Mutating a minibinder against a bacterial 3-oxoacyl-[acyl-carrier-protein] reductase

The starting design was a 65-residue minibinder that laid a helix and the edge of a small beta sheet against its target, a bacterial 3-oxoacyl-[acyl-carrier-protein] reductase. All structures and outcomes here were computed, and none came from a binding experiment.

Target sequence: MLVNNAGIPGGGPFRTLGADDIERVVRVNLLGVMLGTHVFLPMMLERRRGHIVNVASLAGRFATPGEAVYAATKHAVVAFSESLYHELRPSGILVTAVNPGFTRTEGFPQVGIPRPLVMRPERVARVIVDVVRRDRAPEVSVPRTLAAAQVFRVLTPPLYRWGVGRLAASVGRRHASPRPLAG

Starting design: SNLLKLLEELYEELRKALDDSDDDDDDEPFVKLSAYDEEDGLRIEVDVEVDDDGDLVIVIDFVPV

Structure prediction before any mutation:
């Protein structure tokens, strides 16, 4: 089993980011996962078995203000993992993207996030263990209610966009003018 | 810096450590490796354990410093 846990914060509103900030976030959060997989995959291919677990995020399926680059990298990790799942399954290798809610970790500020959306690191670790024990692939969301919210986003986009706008307003002012329907 | 080179160095260190861990002192083997990425301000950690079924568990962690 290989777990790629690459994630640094997105750095805030996009207009405030320097080019070096953008490059660093993409390099660490996306290229770090891809290169970790690239380097360690030959060992699993030799054994014809393995399980790659890529830690993505809630931002791998949802896009919220202030995390544009971060959300882009996490969406890419989800897509990368699903593509590899199909490629490597015949070789006896599983690939899973895990989408935890917002997690308290070193270097990740959690200011203004509603407490139900903040997850403990120990719960994320238990989910990773469960993914491997139960051969879950190609994607797992934590908590599972986040998967239900993704169905909502796909089926009712205007209502979803309204809900994201309300959430951004409820955590205090993070962006200049959040609107209920940002279409 | 060169994220690929650091990961390749950690991989080679892991392979060497696994070869050296075939004696009786390794009935619960684990390996902890790290490298420092100064350009990105990260410590890259590779933690290796063996699970209850005898399978390798490899965790690559990118830790801001």
């Amino acid at each position: 089993m290989l777990v790629n846990n690459a994630g640094i914060p997105g750095g805030g509103p996009f207009r405030t980011l320097g080019a070096d900030d953008i490059e660093r976030v993409v390099r660490v959060n996306l290229l770090g996962v891809m290169l970790g997989t690239h380097v360690f995959l030959p060992m699993m291919l030799e054994r014809r078995r393995g399980h790659i677990v890529n830690v993505a995020s809630l931002a791998g399926r949802f896009a919220t203000p202030g995390e544009a680059v971060y959300a882009a990298t996490k969406h890419a990790v989800v897509a990368f993992s699903e593509s590899l799942y199909h490629e490597l399954r015949p070789s006896g290798i599983l690939v899973t993207a895990v989408n935890p809610g917002f997690t308290r970790t070193e270097g990740f500020p959690q200011v203004g996030i509603p407490r139900p959306l903040v997850m403990r690191p120990e719960r994320v670790a238990r989910v990773i263990v469960d993914v491997v024990r139960r051969d879950r692939a190609p994607e797992v969301s934590v908590p599972r209610t986040l998967a239900a919210a993704q169905v909502f986003r796909v089926l009712t986009p205007p209502l979803y966009r309204w809900g994201v706008g309300r959430l951004a307003a409820s955590v205090g002012r993070r962006h200049a003018s959040p609107r209920p329907l940002a279409g | 810096s060169n994220l690929l080179k650091l990961l390749e160095e950690l991989y080679e260190e892991l392979r060497k450590a696994l070869d050296d861990s075939d004696d009786d002192d390794d009935d619960e083997p684990f390996v902890k490796l790290s490298a420092y990425d100064e350009e990105d301000g990260l410590r890259i950690e590779v933690d290796v354990e063996v699970d209850d079924d005898g399978d390798l568990v490899i965790v690559i962690d990118f830790v801001p410093v």

The binder's third strand, from Leu56 to Phe62, paired through backbone hydrogen bonds with target Met1, Val3 and Asn5. Its helix covered a hydrophobic stretch of a target helix, with binder Leu3, Leu4 and Leu7 on target Leu35, and binder Tyr11 on target Val39, Phe40 and Met43. Salt bridges joined binder Arg15, Asp40 and Asp55 to target Glu46, Arg27 and Arg49, respectively. Each variant was made from, and compared with, the best design so far, which I call the baseline. All mutations are in the binder.

Variant 1, L4Q, scored about level with the baseline and was not kept. Glutamine rested on target Leu35 as leucine had, suggesting that this helix position could accept a polar side chain with some aliphatic length. Elsewhere, binder Glu8 met target Val39 and binder Glu39 formed a salt bridge with target Arg27, to no net benefit.

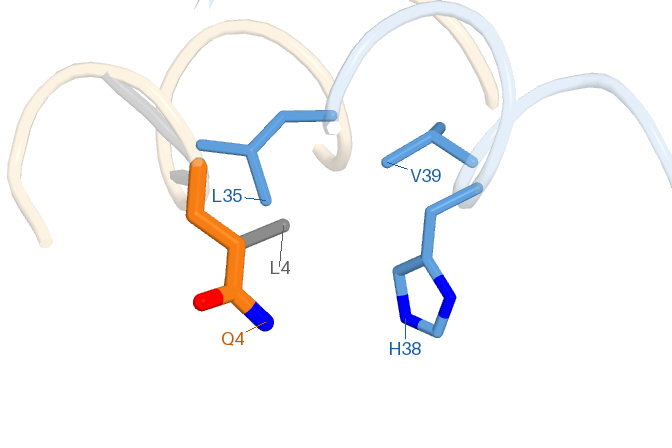
L4Q beside target Leu35, His38 and Val39, with the old side chain in gray, the new one in orange and target residues in blue. Throughout, dashed lines are the polar contacts of just the one model drawn; a bond that most other predictions lack is treated as absent in the text.

Variant 2, V57N, was predicted to bind more tightly and became the baseline. Both valine and asparagine lay against target Met1 from the binder's third strand, so that contact does not explain the gain. A polar amide may suit a partly exposed strand position, but that is a guess.

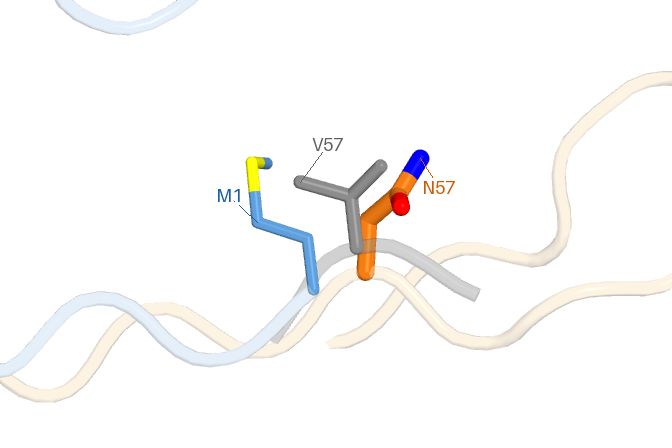
V57N next to target Met1.

In variant 3, V46I made essentially no predicted difference, and valine stayed. This residue in the binder's second strand touched target Phe40 either way. Both side chains are beta-branched and hydrophobic, and the extra carbon apparently added little.

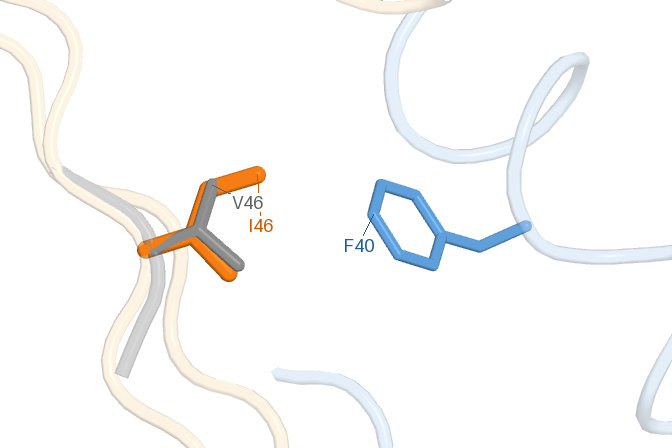
V46I and target Phe40.

For variant 4, L3P, the predicted effect was negative. In the current baseline, Leu3 reached from the start of the binder helix to target Arg27, Leu31 and Leu35, whereas proline touched only Arg27. Its short ring probably could not cover the two leucines, so the mutation was dropped.

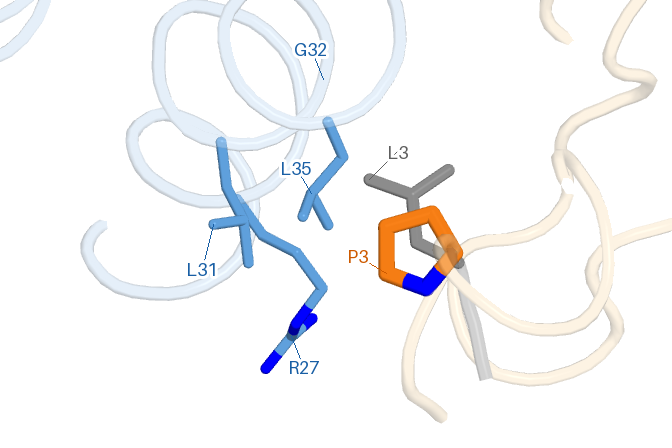
L3P with target Arg27, Leu31, Gly32 and Leu35.

Variant 5 put L3W at the same position and scored below the baseline. Tryptophan kept target Arg27 but traded Leu31 and Leu35 for Val28 and Gly32. Binder Leu42 lost its own contact with target Val28, while binder Asp61 gained one with target Asn5. As with proline, leaving the target leucines may have been the cost, and Leu3 was retained.

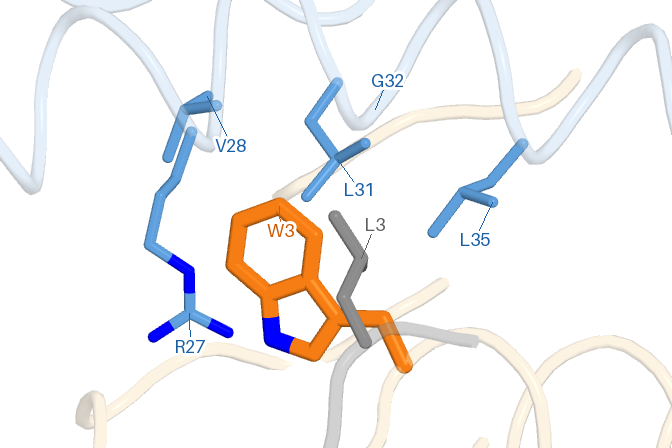
L3W among target Arg27, Val28, Leu31, Gly32 and Leu35.

Variant 6 combined E8Q, Y11F, D55R and V59I, and was predicted to bind more weakly. In the helix, Gln8 only grazed target Val39, as glutamate had, and Phe11 kept the tyrosine's partners. In the third strand, Ile59 still sat on target Val3. The clearest change was at binder position 55, where aspartate had formed salt bridges with target Arg47 and Arg49, and arginine merely brushed Arg49 and Val132. Putting a positive charge there is a plausible culprit, though it was not tested alone. None of the four was kept.

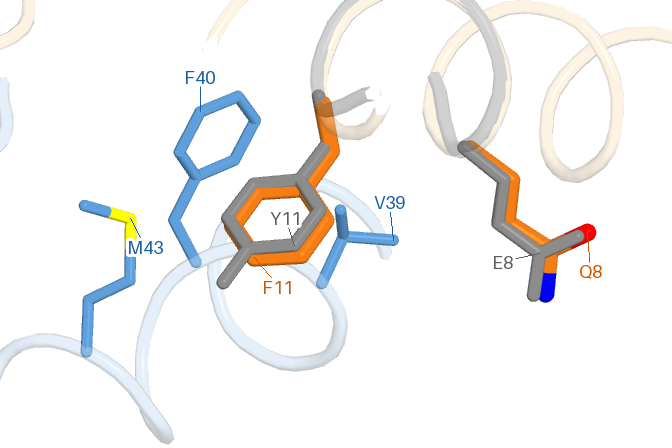
Y11F and E8Q facing target Val39, Phe40 and Met43.

Variant 7, with L7S, Y11D, E39L and L42F, scored far below the baseline and was discarded. It could not be placed reliably on the target, so only the old contacts offer clues. Binder Leu7 and Tyr11 had covered the hydrophobic target helix, loop residue Glu39 had paired with target Arg27, and Leu42 in the second strand had touched target Ile8 and Val28. Small polar or charged groups would cover that helix poorly, but the blame cannot be divided.

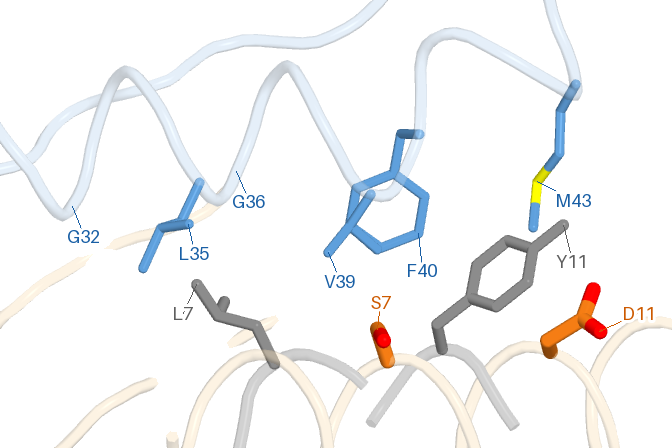
L7S and Y11D along target Leu35, Val39, Phe40 and Met43.

Y11F and E39G together, in variant 8, were expected to hurt binding and were not adopted. Phenylalanine stayed on target Val39 and Phe40 but lost Met43. Glycine, having no side chain, gave up both the packing and the salt bridge that binder Glu39 had made with target Arg27. Either loss could have mattered.

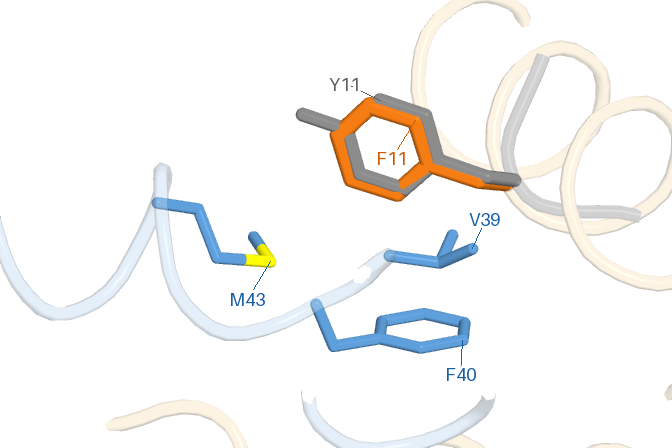
Y11F against target Val39, Phe40 and Met43.

Variant 9 paired Y11I with E39S, and the predicted effect was negative, leaving the baseline unchanged. Isoleucine reached the same target residues as tyrosine, although binder Val46 came off target Phe40. Serine, short and uncharged, made no lasting contact with the target. The missing salt bridge to target Arg27 was shared with the previous variant, which suggests that binder Glu39 was useful, but position 11 changed both times too.

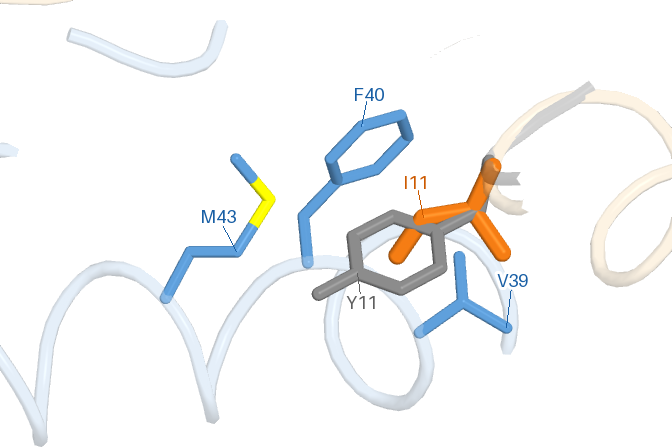
Y11I beside target Val39, Phe40 and Met43.

Variant 10, D61N, scored about the same as the baseline and was set aside. Aspartate and asparagine each hydrogen-bonded from the third strand to target Asn5, so the negative charge seemed unnecessary for this neutral partner.

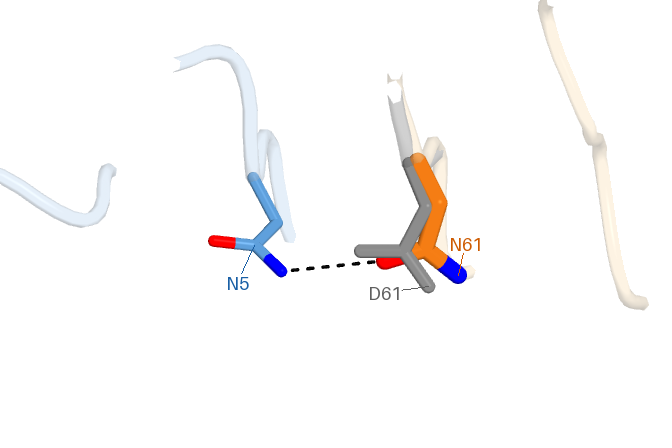
D61N next to target Asn5.

Variant 11 carried L7H, L42I, G54R and F62L, and was predicted to bind much more weakly. No trustworthy arrangement of the complex emerged, and it was dropped. In the baseline, binder Leu7 had touched target Leu35, Leu42 had touched target Ile8 and Val28, and the Gly54 backbone had hydrogen-bonded to target Arg47. Binder Phe62 had lain over target Ala6, Val28 and Gly32, where small residues leave room for a ring. A smaller leucine there, a polar histidine in the helix or an arginine near target Arg47 could each have contributed.

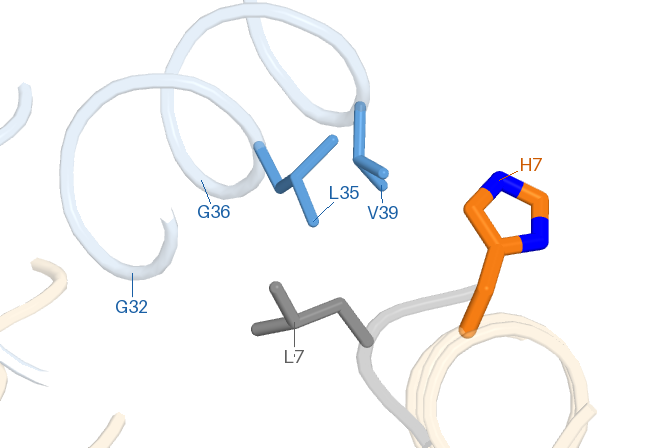
L7H near target Gly32, Leu35, Gly36 and Val39, with the variant superimposed on the earlier design's pose.

For variant 12, made of L4V, L7D, Y11N and G54Q, the predicted effect was strongly negative, and it was not kept. Its placement was too uncertain to read new contacts. The mutations replaced binder Leu4 and Leu7 on target Leu35, Tyr11 on the adjoining hydrophobic patch, and the glycine that had bonded to target Arg47. Every polar replacement of Leu7 had come with a large drop, consistent with a need for a hydrophobic residue, though always alongside other mutations.

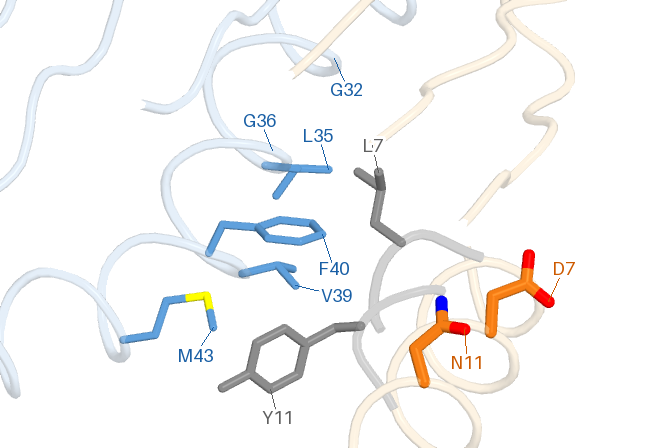
L7D and Y11N by target Leu35, Val39, Phe40 and Met43, with the variant overlaid on the earlier design's pose.

Variant 13 joined L3M with L56P, was expected to help binding, and became the baseline. Methionine kept target Arg27 and Leu35 and reached Gly32 in place of Leu31. Unlike proline or tryptophan at position 3, this flexible chain stayed on Leu35. Binder Pro56 preserved the backbone hydrogen bond with target Met1, which proline can accept through its carbonyl, and added packing against target Met43 and Arg47. Binder Asp40 also settled against target Arg27. Either mutation, or both, may have supplied the gain.

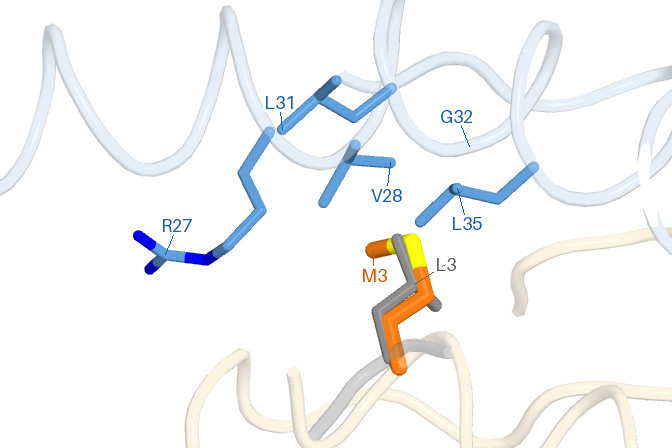
L3M with target Arg27, Val28, Leu31, Gly32 and Leu35.

Variant 14, with Y11S, R15K, N57M and P64H, scored far below the baseline and was discarded. Serine kept only target Phe40 from the patch that tyrosine had covered. Further along the helix, Lys15 leaned on target Met43 instead of forming the arginine's salt bridge with target Glu46. Binder Met57 still touched target Met1, and His64 skimmed target Ile8 and Arg24, where proline had made no stable contact. The shrunken side chain at position 11 is a likely contributor, and this variant also undid the favorable V57N.

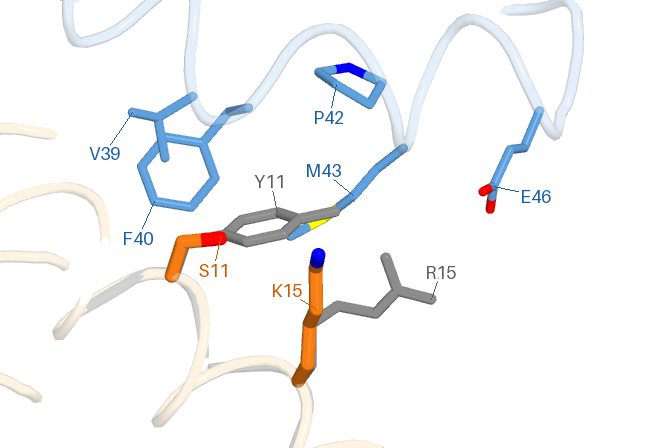
Y11S and R15K near target Val39, Phe40, Met43 and Glu46.

Variant 15 brought R15V, G41D, L42V and V65Q, and was predicted to bind more tightly, making it the baseline. Val15 gave up the salt bridge with target Glu46, so that pairing was apparently dispensable. In the second strand, Asp41 made a backbone hydrogen bond to target Arg24, which glycine had scarcely reached, and its charge may have suited the nearby arginines. The smaller Val42 kept target Val28 but left Ile8, which binder Pro64 now touched. Binder Met3 gained target Leu31, binder Leu7 lost target Val39, and terminal position 65 remained without a stable contact. No single mutation can be credited.

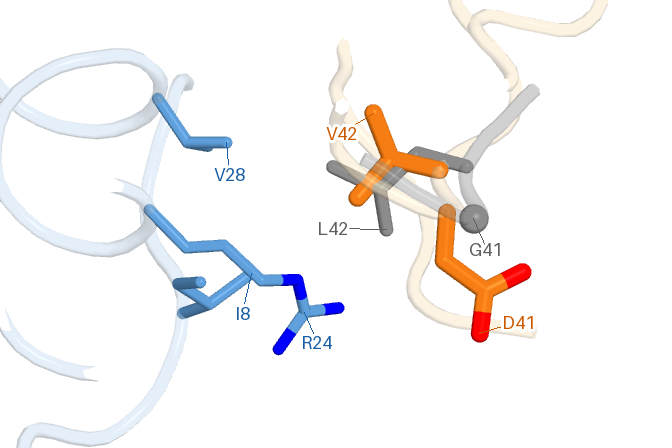
L42V and G41D beside target Ile8, Arg24 and Val28.

Variant 16, combining Y11K, A17K, D41N and D61N, scored about even with the baseline and was not carried forward. Lys11 lost target Met43 but lay along Val39 and Phe40 and hydrogen-bonded to the Val39 backbone. Its long aliphatic stem and polar tip may have partly mimicked tyrosine. Binder position 17 stayed off the interface, Asn41 lost the hydrogen bond to target Arg24, and Asn61 made one to target Asn5. Gains and losses may have cancelled.

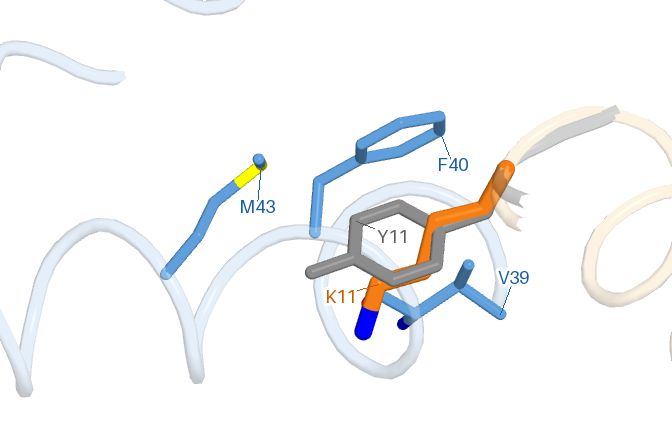
Y11K against target Val39, Phe40 and Met43.

The best design overall was variant 15, carrying L3M, R15V, G41D, L42V, L56P, N57 from V57N, and V65Q. It scored far above the starting design, and its interface was predicted with confidence.

Final design: SNMLKLLEELYEELVKALDDSDDDDDDEPFVKLSAYDEEDDVRIEVDVEVDDDGDPNIVIDFVPQ

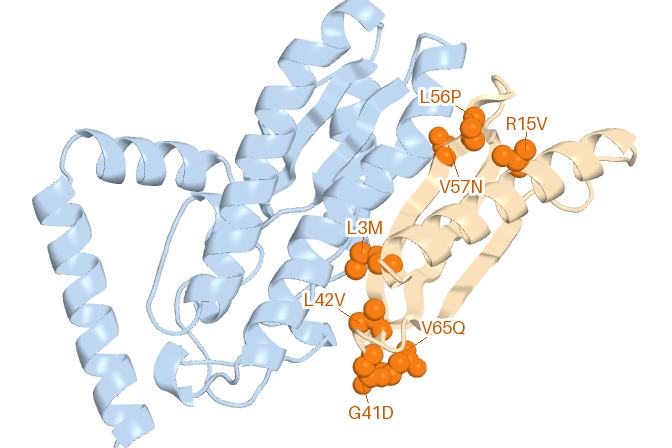
The whole final complex, with the target in pale blue, the binder in pale orange and side chains that differ from the start as orange spheres.

For this target, the predictions favored a binder strand paired with target Met1, Val3 and Asn5, with hydrophobic Ile58 and Ile60 on target Leu2 and Phe40, and Phe62 over target Gly32. That core was mostly inherited rather than tested. Along the strand, asparagine beat valine at position 57, proline fitted at 56, and either aspartate or asparagine served at 61.

On the binder helix, they favored leucine or methionine at position 3 and leucine at 7, covering target Leu35. Position 11 did best with a long side chain on target Val39 and Phe40, either tyrosine or, in one combination, lysine. Position 4 tolerated glutamine. Around the edges, the best design placed acidic residues at 39 to 41 near target Arg24 and Arg27, a compact valine at 42 on target Val28, and Asp55 by target Arg47 and Arg49.

The predictions argued directly against proline or tryptophan at position 3. With less certainty, because the mutations came in groups, they also disfavored polar residues at 7, short polar residues at 11, removing Glu39, and positive charge at 54 or 55.